The target is the putative flavin reductase RutF from Acetobacter.

Target sequence: MNQFIDPAALQPQSIPSSQSFRDGMALLPGAVTIVTTDGNAGQYGFTASAVCSVSDSPPTLLVCINKNTSAHDPILKNGVLGVNVLTHAQHPLSNIFSSRSQSQEARFAHAGWSSYATGAPLLQDALVNFDCRIAHVVESGSHSVVFAHILHVNASDTHHPGLIWFRRNYAHTHIPE

Starting minibinder sequence: MDSKDFKKDDYTALVIRLGERRFVVVVIDHNPEEPDENGGVLGMFAIDDAEEEDVIAFAKSVLASL

Here is the predicted structure of the unmutated complex.
């Protein structure tokens, strides 16, 4: 007897539709960020919600970046990135950094920026900034999964609501008193 | 860092090993209907304390749903 169950018998008995899967995933709230870089390849930034914590030893996050995004190649060439988690009040910046009609120079002109260890632009008054150096990249077709070591964390003392992406719309957090 | 990818149509489930029992699964739509800055990332799953074969089975199950 084969030690493994028939592969056909292992297939799901009922598979949700592709649309049902995508609709369900849209109900997972995601923090809205602006991912930034600066260096020899220039200053770039884009709005992103595909950010995930990886480890605290060493402190590491990942960002999934579509290769068609104008910031993709500059981020990889510069080797550094900032992850700037937005407050609800910073919703207009999210629109600016995702607008196809805004040049990179125009995008950055709408806010104040600082830097720490890497030179990556860190958004002033963000909910939190992560200042990062790229450690590893896994390419998969249209995307790169970028793993970055966090060198500095600047967390705001603010109680401002965080900006989230939910049901393919902007929403915000609320913490009852 | 080891990775394996599993593909169906325009979708990939990427299984990335972070340690002996730690993984990340990234699910990508390579040709999304609506462009955006995150275009095509359908999900990211950090999985702790799992065997690789179980994580691969999970990734394949997600693809089957697409």
């Amino acid at each position: 007897m084969n030690q493994f169950i028939d592969p056909a018998a292992l297939q799901p008995q009922s598979i949700p539709s592709s649309q049902s899967f995508r609709d369900g995933m849209a109900l997972l709230p995601g923090a809205v960020t602006i991912v930034t870089t600066d260096g020899n390849a220039g200053q770039y930034g884009f709005t992103a919600s595909a950010v995930c914590s990886v480890s605290d030893s060493p402190p590491t996050l990942l960002v999934c970046i579509n290769k068609n995004t104008s910031a993709h190649d500059p981020i990889l060439k510069n080797g550094v990135l900032g992850v700037n988690v937005l407050t609800h009040a910073q919703h207009p910046l999210s629109n600016i950094f995702s607008s196809r009609s805004q040049s990179q120079e125009a995008r950055f002109a709408h806010a104040g920026w600082s830097s720490y260890a890497t030179g990556a632009p860190l958004l002033q008054d963000a909910l939190v900034n992560f200042d990062c150096r790229i450690a590893h990249v896994v390419e998969s077709g249209s995307h790169s999964v970028v793993f970055a070591h966090i060198l500095h964390v600047n967390a705001s003392d603010t109680h401002h609501p965080g900006l989230i992406w939910f049901r393919r719309n902007y929403a915000h957090t609320h913490i009852p008193e | 860092m080891d990775s394996k990818d599993f593909k169906k149509d325009d979708y990939t489930a990427l299984v990335i090993r972070l340690g002996e029992r730690r993984f990340v699964v990234v699910v990508i739509d390579h040709n999304p209907e609506e462009p955006d800055e995150n275009g095509g990332v359908l999900g990211m799953f950090a999985i702790d304390d799992a065997e690789e074969e179980d994580v691969i089975a999970f990734a394949k199950s997600v693809l089957a749903s697409l």

All structures and binding outcomes described here are computational predictions, and none comes from an assay.

Round 1 applies p.Thr12Tyr to the starting design, which serves as the template until a variant outperforms it. The replacement is expected to reduce affinity. Thr12, in the binder's second strand, only grazes target Ser140. The tyrosine variant cannot be placed reliably on the target, so crowding by the larger ring is just one possible cause.

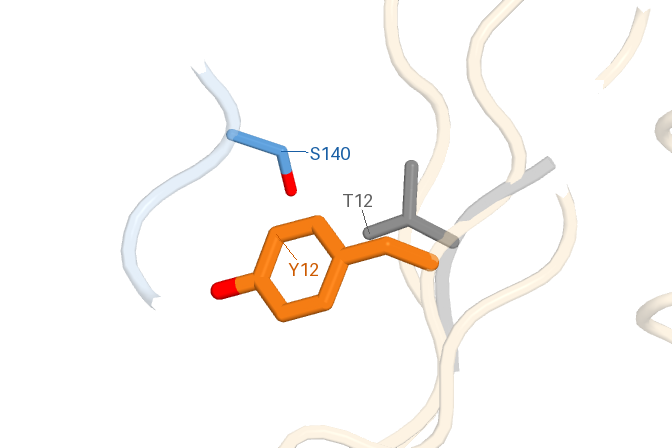
The p.Thr12Tyr site near target Ser140, with the old side chain in gray, the new one in orange and the target's residues in blue. The close-ups each come from a single predicted structure, whose polar contacts are dashed; the text counts only contacts that most of the models share.

In round 2, p.Ala64Thr leaves predicted affinity about the same. Ala64, in the binder's helix, lies at the edge of target Ile15, and the larger threonine rests against it more fully. The closer contact brings no clear benefit, and the template keeps alanine.

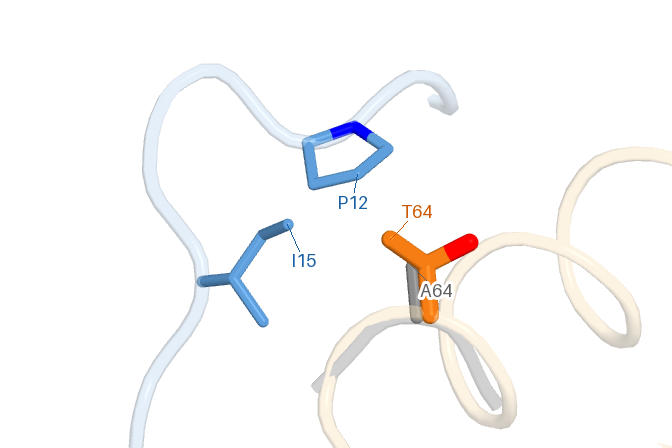
The p.Ala64Thr site with target Pro12 and Ile15.

Round 3 tests p.Asp29Leu/p.Gly40Gln, and the modelled interaction gets much weaker. Binder Asp29, in the third strand, and Gly40, in the following loop, both skim target His143, while the variant has no dependable bound model. The loop may need glycine's backbone freedom, but the two replacements cannot be judged separately.

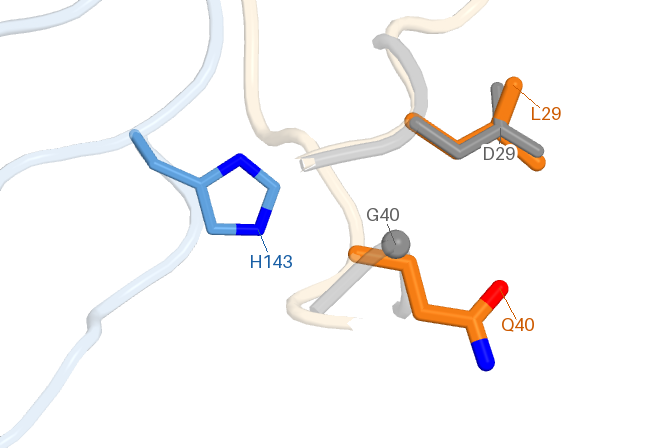
The p.Asp29Leu/p.Gly40Gln variant laid onto the template's pose, with target His143.

In round 4, p.Ile16Lys is predicted to destabilize the complex severely. Ile16, in the binder's second strand, covers a hydrophobic patch formed by target Val138, Val145 and Phe147. The variant's placement is uncertain, but burying a charged amine against these nonpolar side chains would probably be costly.

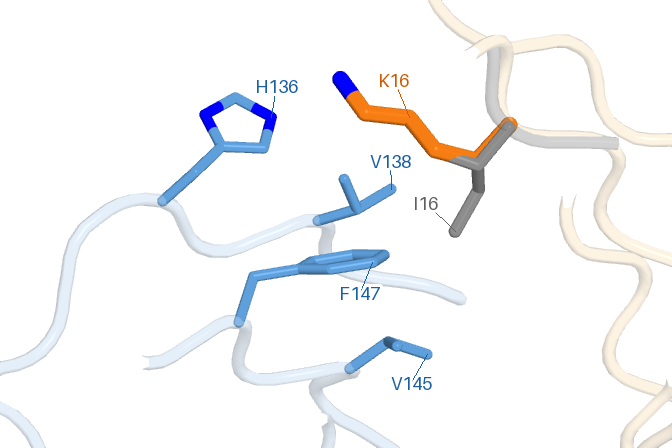
The p.Ile16Lys site with target His136, Val138, Val145 and Phe147.

For p.Leu14Tyr/p.His30Asn in round 5, the predicted effect is strongly negative. In the template, second-strand Leu14 lies against target Val138, while loop residue His30 meets target Gly141 and hydrogen-bonds to Ser142. No trustworthy arrangement emerges for the variant. Tyrosine may be too bulky, asparagine too short, or both.

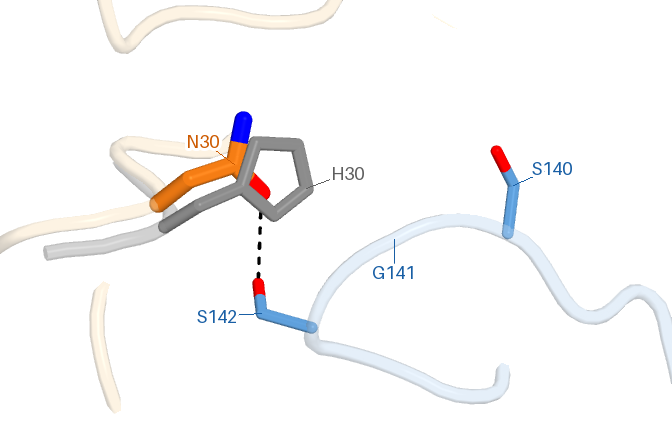
The p.His30Asn site with target Ser140, Gly141 and Ser142.

Round 6 introduces p.Glu37Thr/p.Gly39Thr, with a neutral predicted effect. Neither glutamate nor threonine at binder loop position 37 holds a lasting contact. The backbone at position 39 keeps its hydrogen bond to target His143 but loses the one to Asn66, and binder Leu42 slips off target Arg22. These losses appear tolerable, but the pair is not adopted.

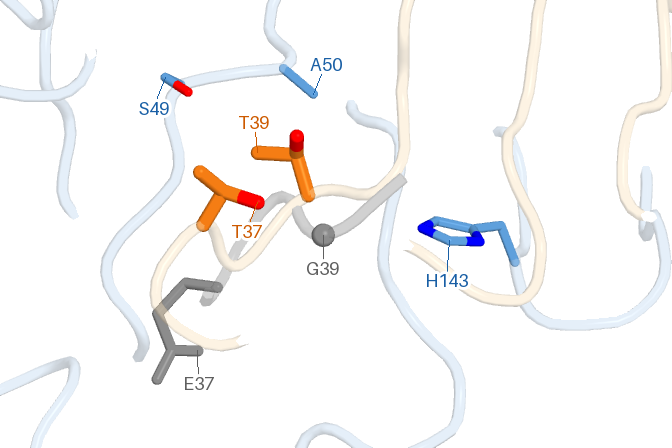
The p.Glu37Thr/p.Gly39Thr sites with target Ser49, Ala50 and His143, the old binder laid onto the new pose.

With p.Glu37Arg in round 7, the modelled interaction is about as strong as before. Unlike glutamate, arginine reaches target Thr47, Trp165 and Tyr170, hydrogen-bonds to Ser94, Asn95 and Tyr170, and pairs its backbone with that of Ser49. Binder Val26 meanwhile leaves target Cys64. The cost of ordering and desolvating a long, charged side chain may cancel the gains, and the template is unchanged.

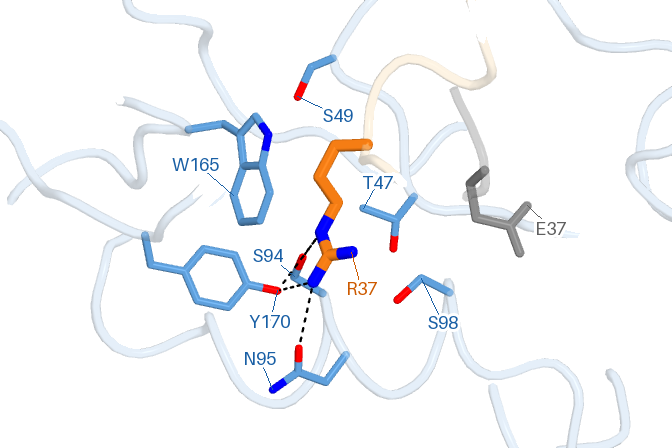
The p.Glu37Arg site with target Thr47, Ser49, Ser94, Asn95, Trp165 and Tyr170, the old binder laid onto the new pose.

Round 8 tests p.Glu37Pro, which is expected to enhance affinity greatly. Where glutamate has no steady partner, proline nestles against target Thr47, Trp165 and Tyr170, and its backbone hydrogen-bonds to Ser49. Binder Asp36 also gains contact with target Trp165, and binder Tyr11 settles against target Arg22. Since arginine reaches the same surface without benefit, proline's advantage plausibly comes from a compact ring that stiffens the loop and suits aromatic neighbors. This variant becomes the template.

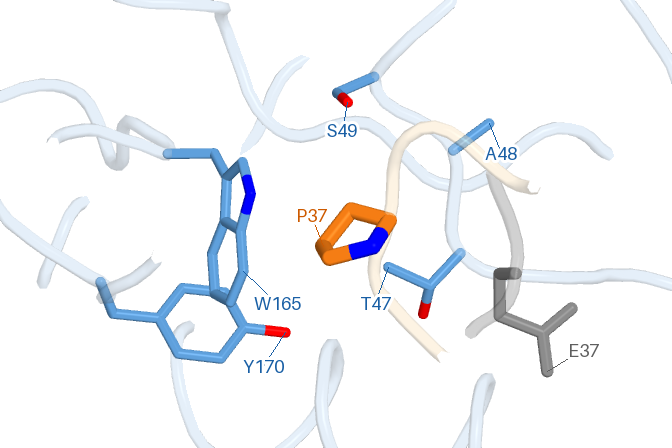
The p.Glu37Pro site with target Thr47, Ser49, Trp165 and Tyr170, the old binder laid onto the new pose.

In round 9, p.Val41Ile/p.Met44Phe makes the modelled interface deteriorate sharply. Binder loop position 41 keeps target Ala50 and Cys64 and adds His143, while position 44, in the fourth strand, trades target Val51 for Leu62. Elsewhere, binder Gly39 loses its hydrogen bond to target Asn66, and binder Val26 parts from target Cys64. The combined bulk may push neighboring residues out of place.

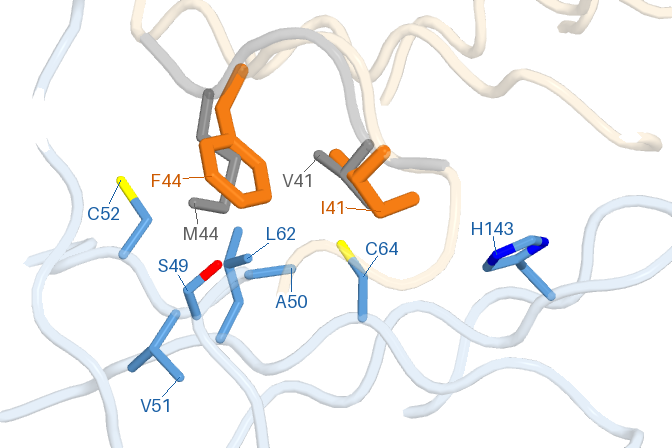
The p.Val41Ile/p.Met44Phe sites with target Ala50, Val51, Cys52, Leu62, Cys64 and His143.

Round 10 combines p.Arg22Met/p.Phe45Arg, and the predicted effect is negative. Binder Arg22, in the third strand, donates a hydrogen bond to the backbone of target Val54, which the methionine side chain cannot do. Binder Phe45, in the fourth strand, leans on target Phe21 and Met25, whereas arginine there finds no stable partner. Either loss could account for the result.

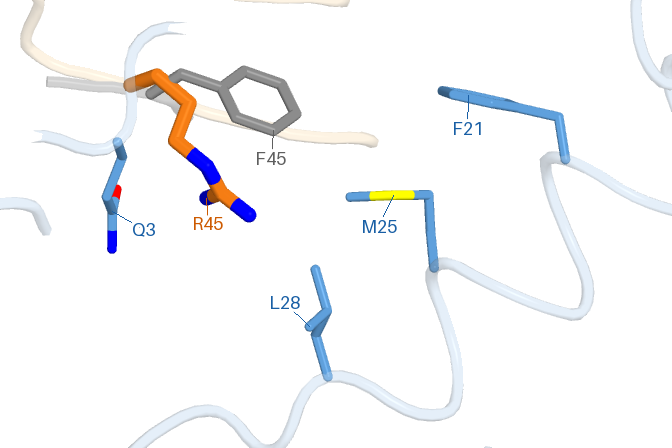
The p.Phe45Arg site with target Gln3, Phe21, Met25 and Leu28.

In round 11, p.Ile28Thr is expected to reduce affinity substantially. Both side chains at this third-strand position touch target His143, so the direct contact explains little. However, binder Met44 loses target Cys64, and binder Phe45 loses target Met25. The smaller, more polar threonine may support the surrounding hydrophobic packing less well.

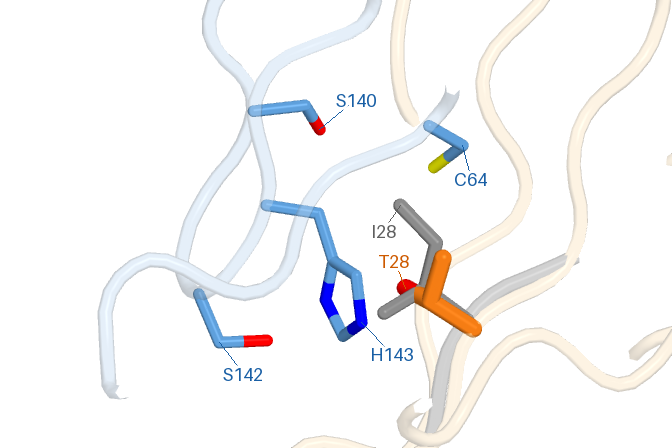
The p.Ile28Thr site with target Cys64, Ser140, Ser142 and His143.

With p.Leu14Ala in round 12, the modelled interaction gets far weaker. Leucine spans target Val138 and Ser140 from the binder's second strand, whereas alanine only brushes Ser140. Lost nonpolar coverage of Val138 is the likely cause, and new hydrogen bonds elsewhere, including one from binder Asp5 to target Ser140, do not compensate.

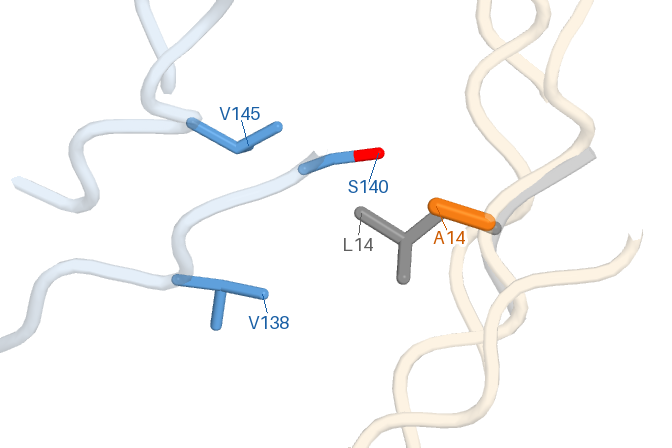
The p.Leu14Ala site with target Val138, Ser140 and Val145.

Round 13 tries p.His30Gln, and predicted affinity hardly moves. In this binder loop, histidine both lies against and hydrogen-bonds to target Ser142. Glutamine gives up the packing but bonds to Ser142 and to the backbone of target Ser140. The two polar side chains seem interchangeable, and the template retains histidine.

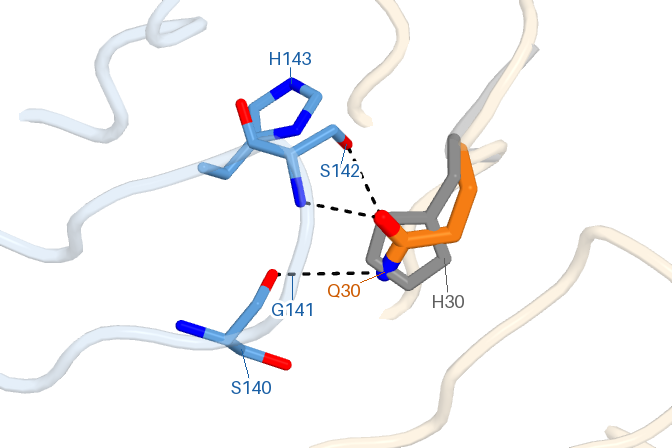
The p.His30Gln site with target Ser140, Gly141, Ser142 and His143.

In round 14, p.Asp5Glu is predicted to stabilize the complex. Asp5, in the binder's first strand, has no persistent contact in the template, while glutamate touches target Ser140 and hydrogen-bonds to it. The extra methylene probably brings the same charge within easier reach of the hydroxyl. Although binder Pro37 loses contact with target Thr47, Glu5 is carried into the template.

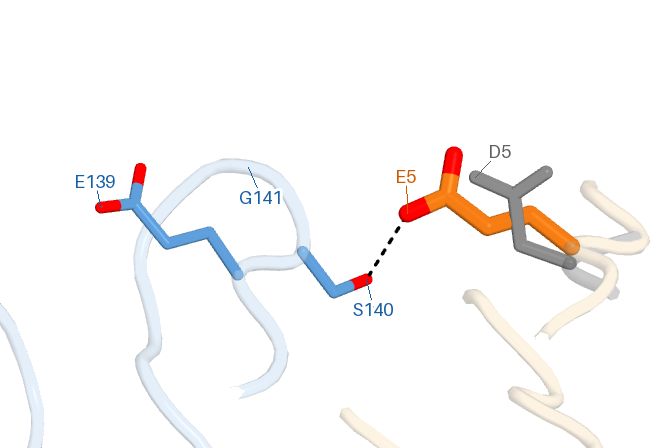
The p.Asp5Glu site with target Glu139, Ser140 and Gly141.

Round 15 applies p.Met44Ile/p.Ala46Ile, and the modelled interface improves. In the binder's fourth strand, Ile44 keeps target Ala50, Cys52 and Cys64 and exchanges Val51 for Leu62. Ile46 rests on target Cys52, where alanine scarcely reached Ser53. Beta-branched residues favor strands and may fill this surface more snugly, though neither replacement can be credited alone. Both join the template.

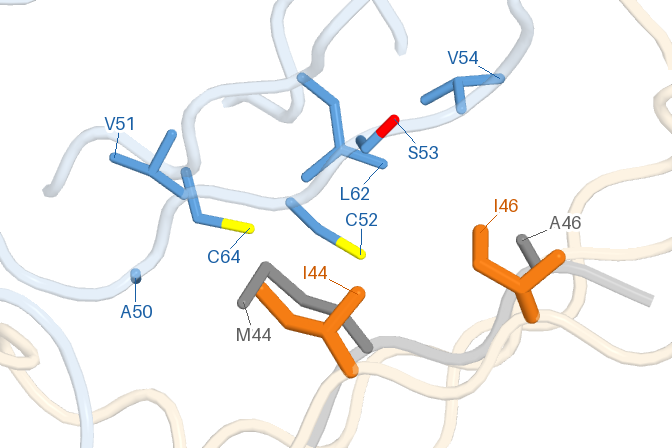
The p.Met44Ile/p.Ala46Ile sites with target Ala50, Val51, Cys52, Ser53, Leu62 and Cys64.

For p.Ser3Tyr in round 16, the predicted effect is negligible. Tyrosine in the binder's first strand turns a glancing contact with target Val138 into a fuller one, but binder Glu5 no longer packs against target Ser140. The two changes may offset each other, and Ser3 stays.

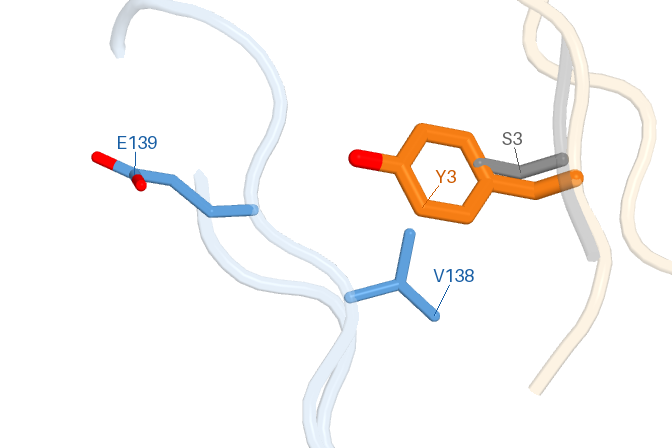
The p.Ser3Tyr site with target Val138 and Glu139.

In round 17, p.Leu14Gln/p.Pro37Ser is predicted to destabilize the complex markedly. Binder Gln14 keeps leucine's partners and hydrogen-bonds to target Ser140, while binder Glu5 loses its hold on that serine. In the binder's loop, Ser37 bonds to target Ser49 but gives up Thr47, Trp165 and Tyr170. The new polar contacts apparently cannot replace nonpolar packing, although each replacement's share is unresolved.

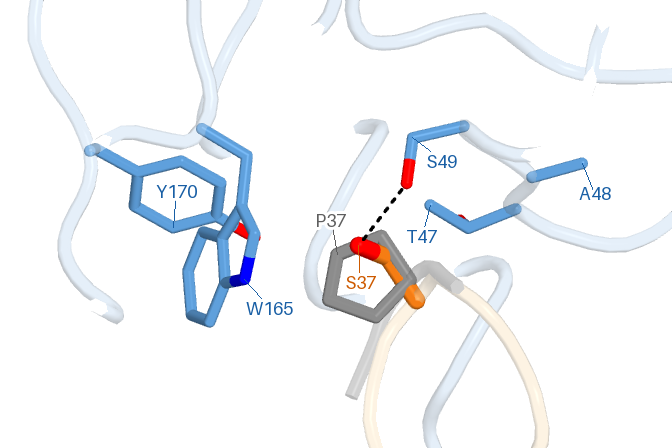
The p.Pro37Ser site with target Thr47, Ser49, Trp165 and Tyr170.

Round 18 tests p.Leu42Tyr, which leaves expected affinity essentially unchanged. Leucine in the binder's fourth strand touches target Phe21 and Arg22. Tyrosine keeps only the arginine, against which binder Tyr11 no longer packs. The position seems to tolerate a larger residue, and the template keeps leucine.

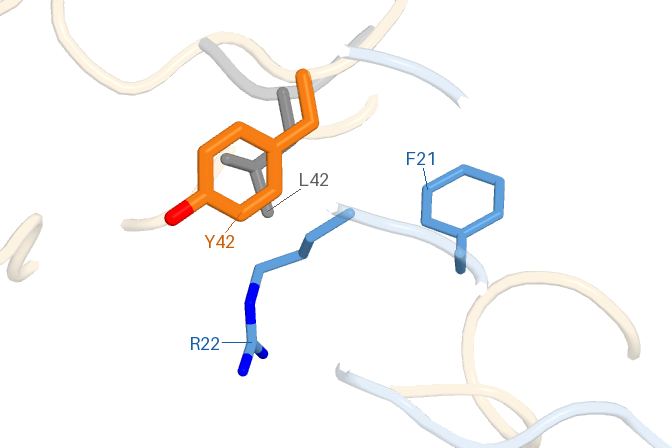
The p.Leu42Tyr site with target Phe21 and Arg22.

The best design overall is the round 15 template, p.Asp5Glu/p.Glu37Pro/p.Met44Ile/p.Ala46Ile. It is predicted to bind far more strongly than the starting design, and its interface is modelled with confidence.

Final sequence: MDSKEFKKDDYTALVIRLGERRFVVVVIDHNPEEPDPNGGVLGIFIIDDAEEEDVIAFAKSVLASL

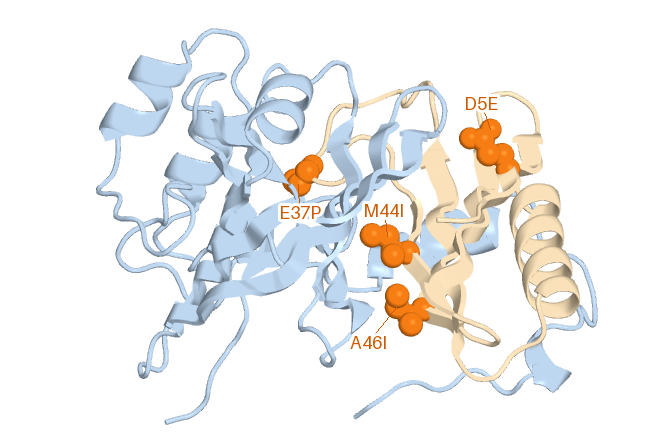
The final complex, with the target in pale blue, the binder in pale orange and the side chains that differ from the start as orange spheres.

Against this target, the predictions favor a binder sheet with a closely fitted, largely aliphatic face. Binder Leu14 and Ile16 together cover target Val138, Val145 and Phe147, and binder Ile28 meets target His143. Isoleucines at binder positions 44 and 46, favored as a pair, cover the region around target Cys52, while binder Phe45 supplies an aromatic contact to target Phe21 and Met25. Around this core, the models prefer proline at binder position 37, against target Trp165 and Tyr170, and glutamate at position 5, long enough to reach target Ser140. Either histidine or glutamine at binder position 30 can engage target Ser142.

The predictions disfavor lysine at binder position 16, alanine at 14, threonine at 28 and tyrosine at 12, which argues against adding charge to the core, shrinking its side chains or crowding this part of its edge. They also disfavor enlarging positions 41 and 44 together, and the tested paired replacements of binder Asp29 and Gly40 or Arg22 and Phe45. Added contacts alone, as with binder Tyr3, Arg37 or Thr64, are not enough to raise predicted affinity.